Biochemist: The target is ApaG, a Co2+/Mg2+ efflux protein from Candidatus Paracaedibacter symbiosus, and the binder is an antibody Fv.

Target sequence: MTLDPIYTQTTNFVKVTVFPIYLENQSSPEENHYLWAYHVHIENLGTETIQLRSRHWTITDAYGRRQEIRGGGVVGEHPTIKPGAAFEYTSGTPLSTPSGIMMGQYEMEKTH

Starting Fv: VH: EVQLVESGGGLVKPGGSLRLSCAASGFTISDYNMHWVRQAPGKGLEWVSSIQGDSPVPYYADSVKGRFTISRDNSGNSLFLQMNSLRVEDTAVYYCARLSSSFYIGGDSSPGNNWGQGTLVTVSS VL: QSVLTQTPSASGTPGQRVTISCSGSRSIFGNKYLYWFQQFPGAAPQLLIYRVSERASGVPARFSGSKSDTSASLAISGLRSEDEAHYYCAAFIISSMIYVFGGGTKVTVL

This is the structural model for those sequences.
Amino acid sequence: MTLDPIYTQTTNFVKVTVFPIYLENQSSPEENHYLWAYHVHIENLGTETIQLRSRHWTITDAYGRRQEIRGGGVVGEHPTIKPGAAFEYTSGTPLSTPSGIMMGQYEMEKTH
Amino acid sequence: EVQLVESGGGLVKPGGSLRLSCAASGFTISDYNMHWVRQAPGKGLEWVSSIQGDSPVPYYADSVKGRFTISRDNSGNSLFLQMNSLRVEDTAVYYCARLSSSFYIGGDSSPGNNWGQGTLVTVSS
Amino acid sequence: QSVLTQTPSASGTPGQRVTISCSGSRSIFGNKYLYWFQQFPGAAPQLLIYRVSERASGVPARFSGSKSDTSASLAISGLRSEDEAHYYCAAFIISSMIYVFGGGTKVTVL
Repeated sequence: MTLDPIYTQTTNFVKVTVFPIYLENQSSPEENHYLWAYHVHIENLGTETIQLRSRHWTITDAYGRRQEIRGGGVVGEHPTIKPGAAFEYTSGTPLSTPSGIMMGQYEMEKTH
Repeated sequence: EVQLVESGGGLVKPGGSLRLSCAASGFTISDYNMHWVRQAPGKGLEWVSSIQGDSPVPYYADSVKGRFTISRDNSGNSLFLQMNSLRVEDTAVYYCARLSSSFYIGGDSSPGNNWGQGTLVTVSS
Repeated sequence: QSVLTQTPSASGTPGQRVTISCSGSRSIFGNKYLYWFQQFPGAAPQLLIYRVSERASGVPARFSGSKSDTSASLAISGLRSEDEAHYYCAAFIISSMIYVFGGGTKVTVL
């Protein structure tokens, strides 16, 4: 893991941590293709089992142009996360500028 | 039943091109990260390329960058590998595979892992 | 040359324990994206172990995996004739979004 900022937020006892990683060997700056991986850790700090239903990411480049990623689940999965457990995944996103902002949310559903 | 069927292999001269196809059934290809992995005759496995399910971002091994292009057709539920500027060392059986980079901590889950039977590409004068 | 180095062969008689290893840099073994695949002659590979030590569905308990800072190990206890195959370690490298395979280990049952 390279030295990248870590972004953490807890909402309704669900802790989401995102580790962005610049993919130098998969990027082509001369073609304005800057590829970033993001590793996500989702931890259930609550007392009820939850299931990830969907996600929504908004990516804003250095010129303020926005793109959105919406989907049911993550990487083809709807993980069920018991109290005290976590789920991890890694995915990537391109930018056409050297920097940008990635913001988003997950929809969770309680299960008994 | 999950099935992956590769096609498009054959004999080609160095510098030539081939396009491999992989027909997927039993699952929706755009839900998963899809991969090409190759195996030269009598040799081990070598990862070649992948494409993300959710956003079709491609990734390549250094040995094929600039020569190979991975793509998919969601409506046809198919994965492709366009191979240009082929070299003798590209000779291999090419497998289409469903592999997962995610996992569940502290619970019960198993990643999907499915391979086709491969298609042979021979690069020879 | 593979980024992951495996012992090229291992053998045992039925009932014995066989261990095969896969070594590489600390950067590869710093996470849990480590896998073992089994490949029988003429067949496609099949997932055996994921997340260092978790068995894939249907894999017998006699297969086990572990790791250290620079290596991974696959152990087969109670070796059977049907375990004769090639075994490959693999890693997913988060910092580059690529997979790497070891060179393979041929396990022979004597």

Where does the antibody sit?

Structural biologist: Mostly on beta strands, including the target's stretch from G84 to P94, with a helical segment around Q26 and a loop around E77. Numbering runs sequentially along each chain, without an antibody scheme. These structures and binding effects are model predictions, so experiments might show something different.

Biochemist: The first trial is heavy-chain F103Q + light-chain M97F. What happens?

Structural biologist: Heavy-chain F103 lies against target E88, their backbones hydrogen bonded, while light-chain M97 touches target L23, A37, T90 and S91. Predicted affinity rises, and this becomes the running best. The glutamine keeps the old contacts and adds a hydrogen bond to E88, and the new phenylalanine covers L23, A37 and S91. An amide plausibly suits the acidic neighbour, and a ring the largely nonpolar patch, but neither mutation can be credited alone.

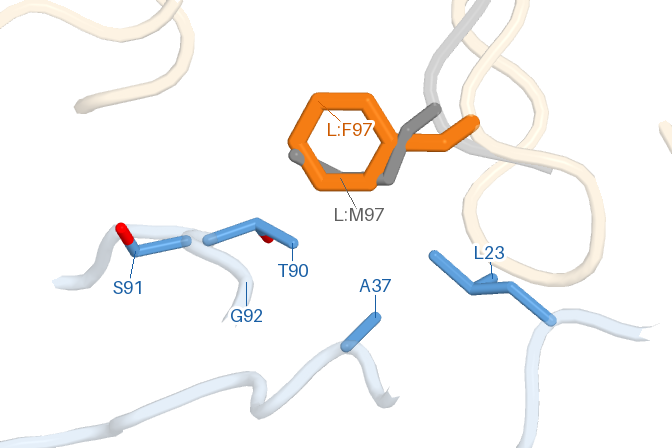
Light-chain M97F near target L23, A37, T90 and S91, with the old side chain gray, the new one orange and target residues blue. These views use one predicted model apiece and draw its polar contacts as dashes; some don't hold up in repeat predictions, and the text doesn't count them.

Biochemist: What about light-chain Y33S + S95N?

Structural biologist: Y33, in CDR-L1, rests on target H39 and hydrogen bonds to T90. S95, in CDR-L3, only brushes target I21 and its neighbours. Predicted binding is essentially unchanged, so neither mutation is kept. The new serine has no stable contact, while the asparagine settles against I21. A gain may offset a loss, or the tyrosine may contribute little in this design.

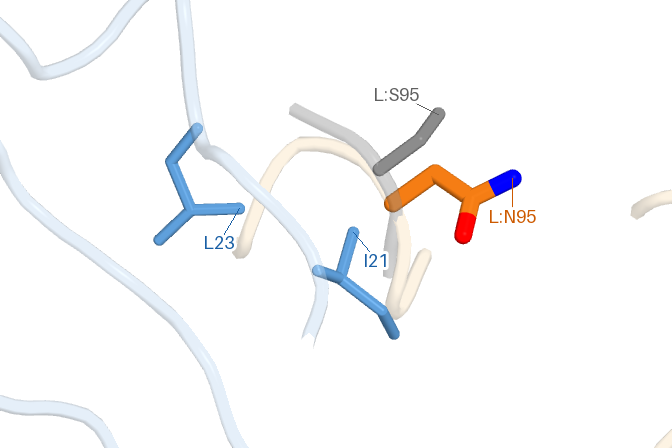
Light-chain S95N beside target I21 and L23.

Biochemist: And heavy-chain S101T?

Structural biologist: This CDR-H3 serine hydrogen bonds to the backbone of target T90. With threonine, predicted binding is improved, and the mutation joins the running best. The hydrogen bond survives, and the side chain now also packs against T90. Threonine's extra methyl group probably fills a little space without sacrificing the hydroxyl.

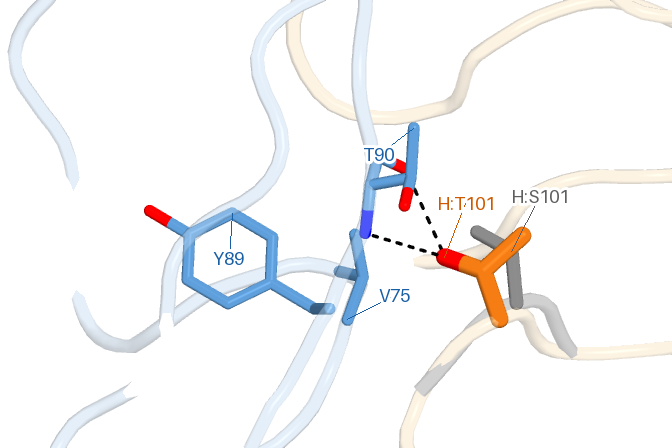
Heavy-chain S101T with target V75, Y89 and T90.

Biochemist: How does heavy-chain V57I + G106N fare?

Structural biologist: V57, in CDR-H2, touches target L35, and G106, in CDR-H3, grazes target A85. Predicted affinity rises, and both mutations are carried forward. The longer isoleucine reaches target T93 as well as L35, and the asparagine lies against A85. Each seems to extend an existing contact, though their shares cannot be separated.

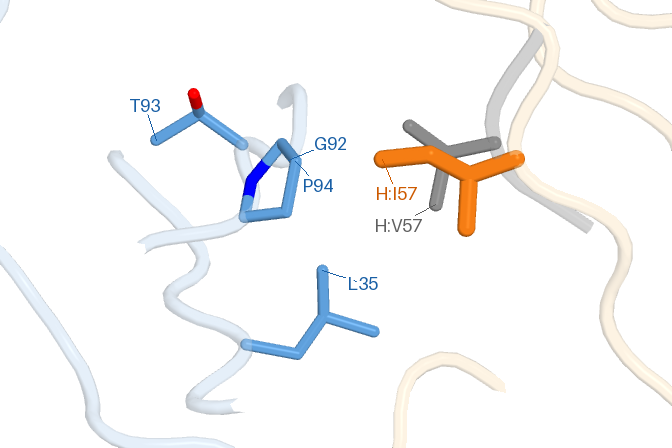
Heavy-chain V57I among target L35, G92, T93 and P94.

Biochemist: What does heavy-chain S100A do?

Structural biologist: S100, in CDR-H3, hydrogen bonds to target E77. Predicted binding is reduced against the running best, so the serine stays. Alanine makes no lasting contact, and the packing of heavy-chain T101 and light-chain Y33 on target T90 also goes. The likely cause is removal of a hydroxyl that partners the carboxylate, with effects spreading to nearby contacts.

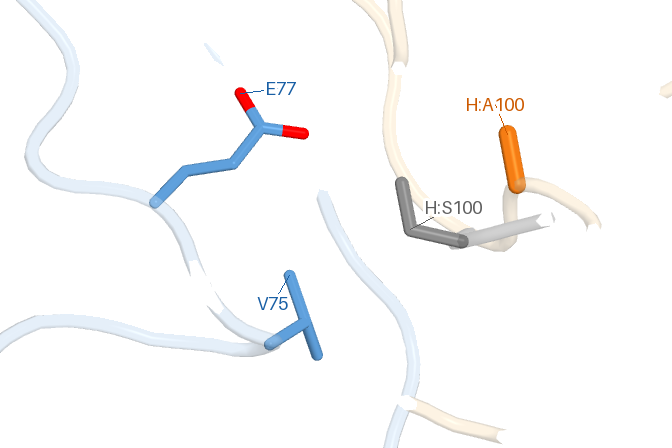
Heavy-chain S100A next to target V75 and E77.

Biochemist: Next is heavy-chain Q103F + light-chain Y33F.

Structural biologist: Heavy-chain Q103 hydrogen bonds to target E88. In the current running best, light-chain Y33 packs against target H39 and T90, and bonds to both the side chain and backbone of T90. Predicted affinity falls sharply, and the pair is dropped. The heavy-chain phenylalanine keeps the backbone pairing and packing with E88, and the light-chain one touches only H39. Heavy-chain T101 also loses its hold on T90. Removing polar groups from both positions probably leaves this strand short of hydrogen-bond partners.

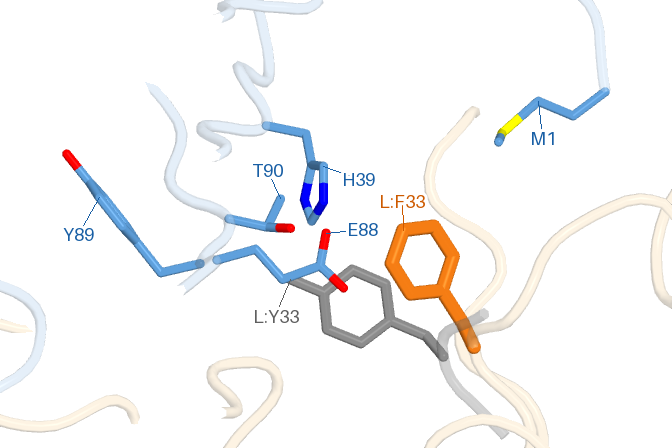
Light-chain Y33F with target H39, E88, Y89 and T90.

Biochemist: What comes of heavy-chain Y59H + light-chain Y33Q?

Structural biologist: Heavy-chain Y59 leans on target Q26, and light-chain Y33 spans target H39 and T90. The pair reduces predicted binding and is not kept. Histidine adds a hydrogen bond to Q26, but glutamine only skims H39 and E88, and heavy-chain Q52 loses its bond to target S91. The new bond apparently cannot cover those losses.

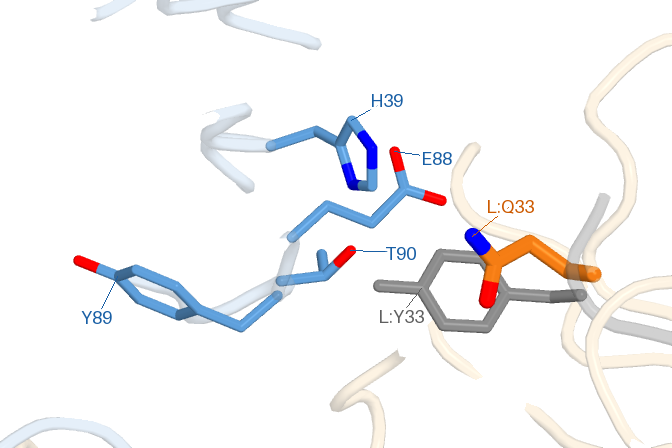
Light-chain Y33Q near target H39, E88 and T90.

Biochemist: And light-chain Y33N + I98Q?

Structural biologist: Y33 has those same contacts with target H39 and T90, while I98, in CDR-L3, hardly reaches target Q26. Predicted affinity falls, leaving the running best in place. The glutamine is as peripheral as the isoleucine, the asparagine finds no steady partner, and heavy-chain Q103 loses its side-chain contacts with target E88. Asparagine is probably too short to stand in for tyrosine, although its effect is not isolated.

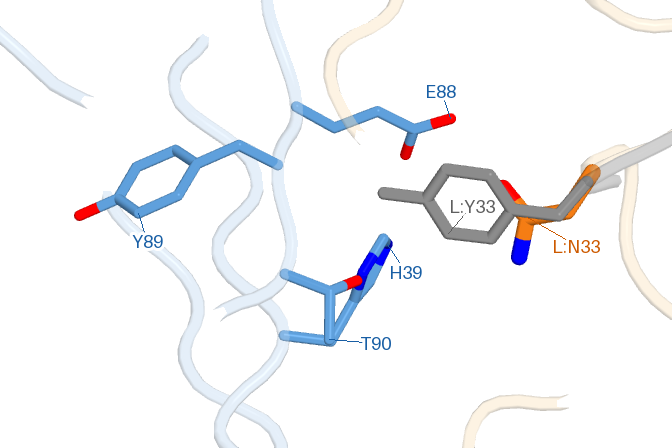
Light-chain Y33N shown with target H39, E88 and T90.

Biochemist: Suppose the mutations are heavy-chain G107V + light-chain Y33R.

Structural biologist: The glycine, in CDR-H3, has no regular contact with the target, and the tyrosine sits on target H39 and T90. Here predicted binding is greatly reduced, and both mutations are discarded. Arginine hydrogen bonds to H39 and T90 without reproducing the ring's packing, and valine just grazes target T80 and A85. Hydrogen bonds alone may not replace the ring, or valine may strain a loop that relies on glycine's flexibility.

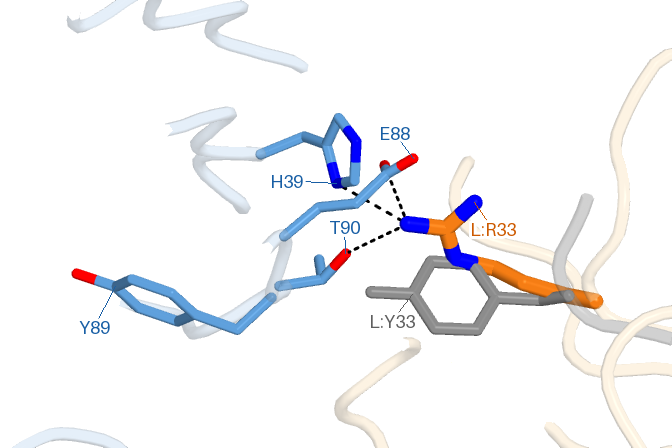
Light-chain Y33R alongside target H39, E88 and T90.

Biochemist: How about heavy-chain S100W + light-chain Y33W?

Structural biologist: The serine bonds to target E77, and the tyrosine engages target H39 and T90. Predicted affinity falls, so the running best stands. The heavy-chain tryptophan has no settled contact, and heavy-chain Y104 lets go of E77 too. The light-chain tryptophan lies against target H39 and E88 but makes no bond to T90. Extra aromatic surface seems a poor exchange for the hydroxyls.

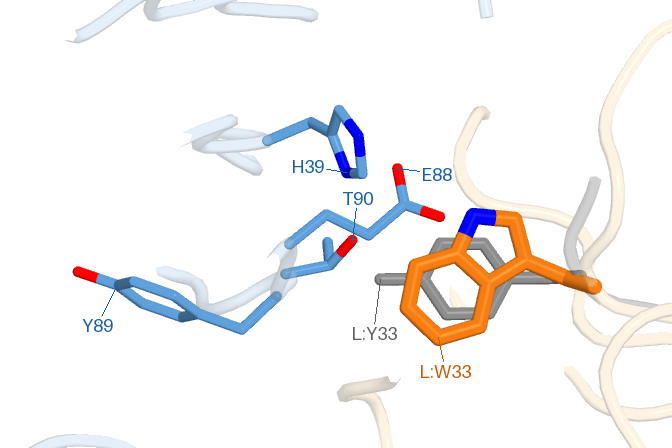
Light-chain Y33W with target H39, E88, Y89 and T90.

Biochemist: What happens with heavy-chain D54E + light-chain F92N?

Structural biologist: Heavy-chain D54 forms a salt bridge with target R55, and light-chain F92 presses on target T90. There is a large fall in predicted affinity, and neither mutation is retained. Glutamate preserves the salt bridge, but asparagine loses the T90 contact, and heavy-chain T101 and Q103 lose packing along the same strand. That points to the missing ring, though a cost from the longer acid cannot be excluded.

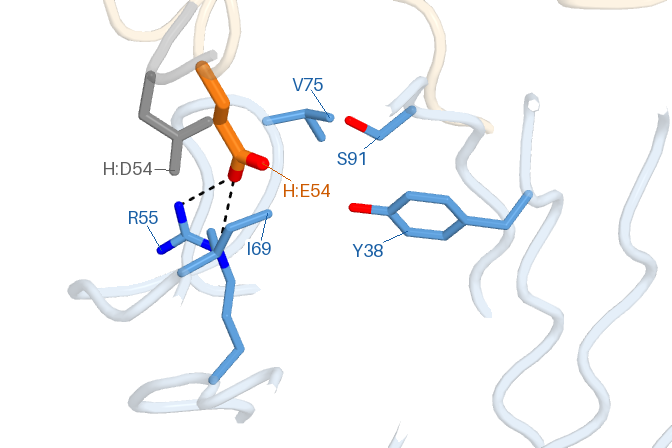
Heavy-chain D54E near target R55, I69 and S91.

Biochemist: And heavy-chain S55P + P111E?

Structural biologist: Both original residues make only glancing contact, S55 with target G92 and P111 with target E77. Predicted binding is strongly reduced, so the pair is set aside. The new proline touches target I69, and the glutamate has no consistent partner. The contacts do not explain so large a drop. Adding or removing proline could reshape these loops, and E77 might repel the new acid, but both ideas are conjecture.

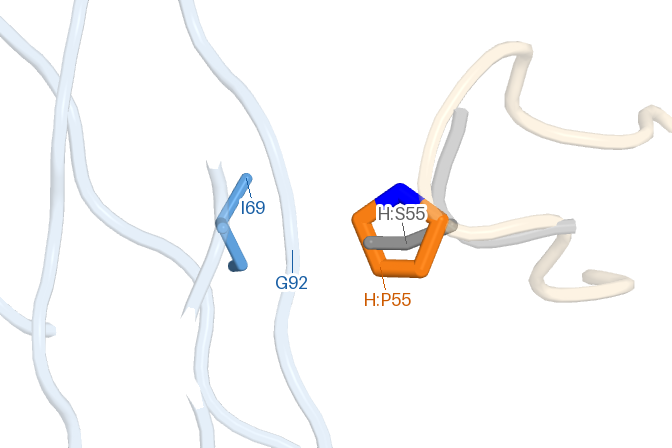
Heavy-chain S55P beside target I69 and G92.

Biochemist: What does light-chain R51Y do?

Structural biologist: This CDR-L2 arginine makes a salt bridge with target E88. Predicted affinity falls when it is replaced, so it stays. Tyrosine makes only faint contact with E88 and has no positive charge to offer, which makes the lost ion pair the likely reason.

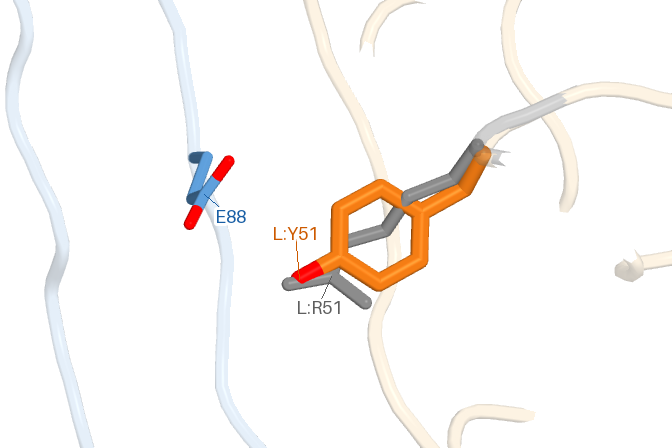
Light-chain R51Y and target E88.

Biochemist: And light-chain Y33T + R51K?

Structural biologist: The tyrosine contacts target H39 and T90, and the arginine pairs with target E88. Predicted binding is much reduced, and the running best is retained. Neither threonine nor lysine holds a contact with the target. Lysine keeps the charge, so arginine's reach and broad guanidinium group may matter, but losing the tyrosine could account for much of the fall.

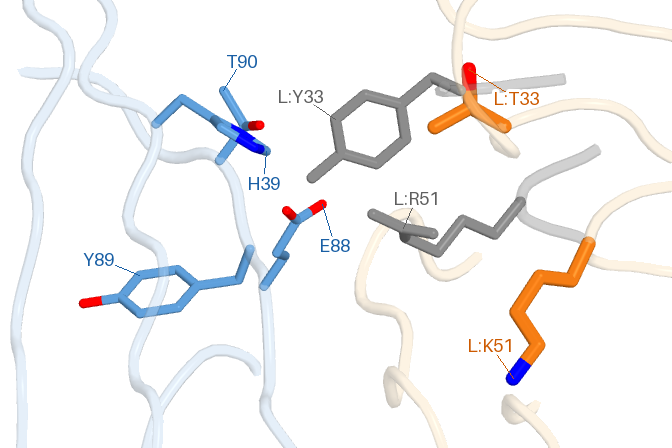
Light-chain Y33T + R51K with target H39, E88, Y89 and T90.

Biochemist: Which design is best overall?

Structural biologist: The one with heavy-chain V57I + S101T + F103Q + G106N and light-chain M97F. Its predicted binding is greatly improved over the start, and its interface is modelled with confidence.

Final Fv: VH: EVQLVESGGGLVKPGGSLRLSCAASGFTISDYNMHWVRQAPGKGLEWVSSIQGDSPIPYYADSVKGRFTISRDNSGNSLFLQMNSLRVEDTAVYYCARLSTSQYINGDSSPGNNWGQGTLVTVSS VL: QSVLTQTPSASGTPGQRVTISCSGSRSIFGNKYLYWFQQFPGAAPQLLIYRVSERASGVPARFSGSKSDTSASLAISGLRSEDEAHYYCAAFIISSFIYVFGGGTKVTVL

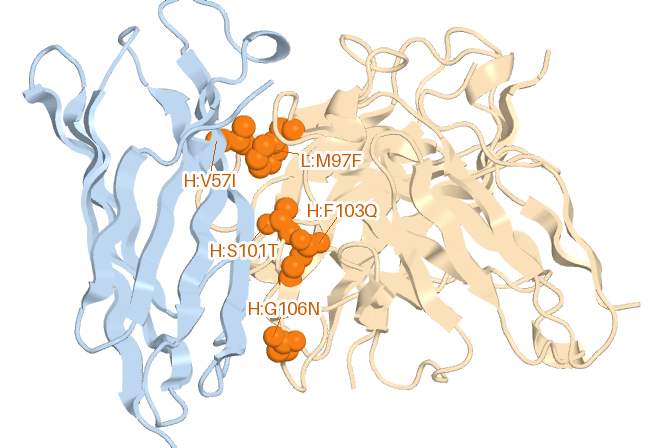
The final complex, with the target pale blue, the binder pale orange and side chains that differ from the start as orange spheres.

Biochemist: So what does this target want from a binder?

Structural biologist: The predictions favor a CDR-H3 that pairs with the backbone of target A86 and E88 and offers polar partners to the nearby acids. That means a small hydroxyl side chain at heavy-chain 100 for target E77, and glutamine at heavy-chain 103 for E88, joined by arginine at light-chain 51. Around target T90 they favor threonine at heavy-chain 101, phenylalanine at light-chain 92 and tyrosine at light-chain 33. The tyrosine needs a caveat: it is never mutated alone, and serine is tolerated alongside light-chain S95N in an earlier design, where the tyrosine engages T90 less fully.

Further out, the favored design has hydrophobic side chains at heavy-chain 57 and light-chain 97, against target L35 and L23 respectively, asparagine at heavy-chain 106 against target A85, and an acid at heavy-chain 54 facing target R55, though none is tested singly. The predictions argue against stripping hydrogen-bond partners from E77, E88 and T90, or trading them for aromatic bulk, and they suggest caution with loop proline changes even where direct contact is slight.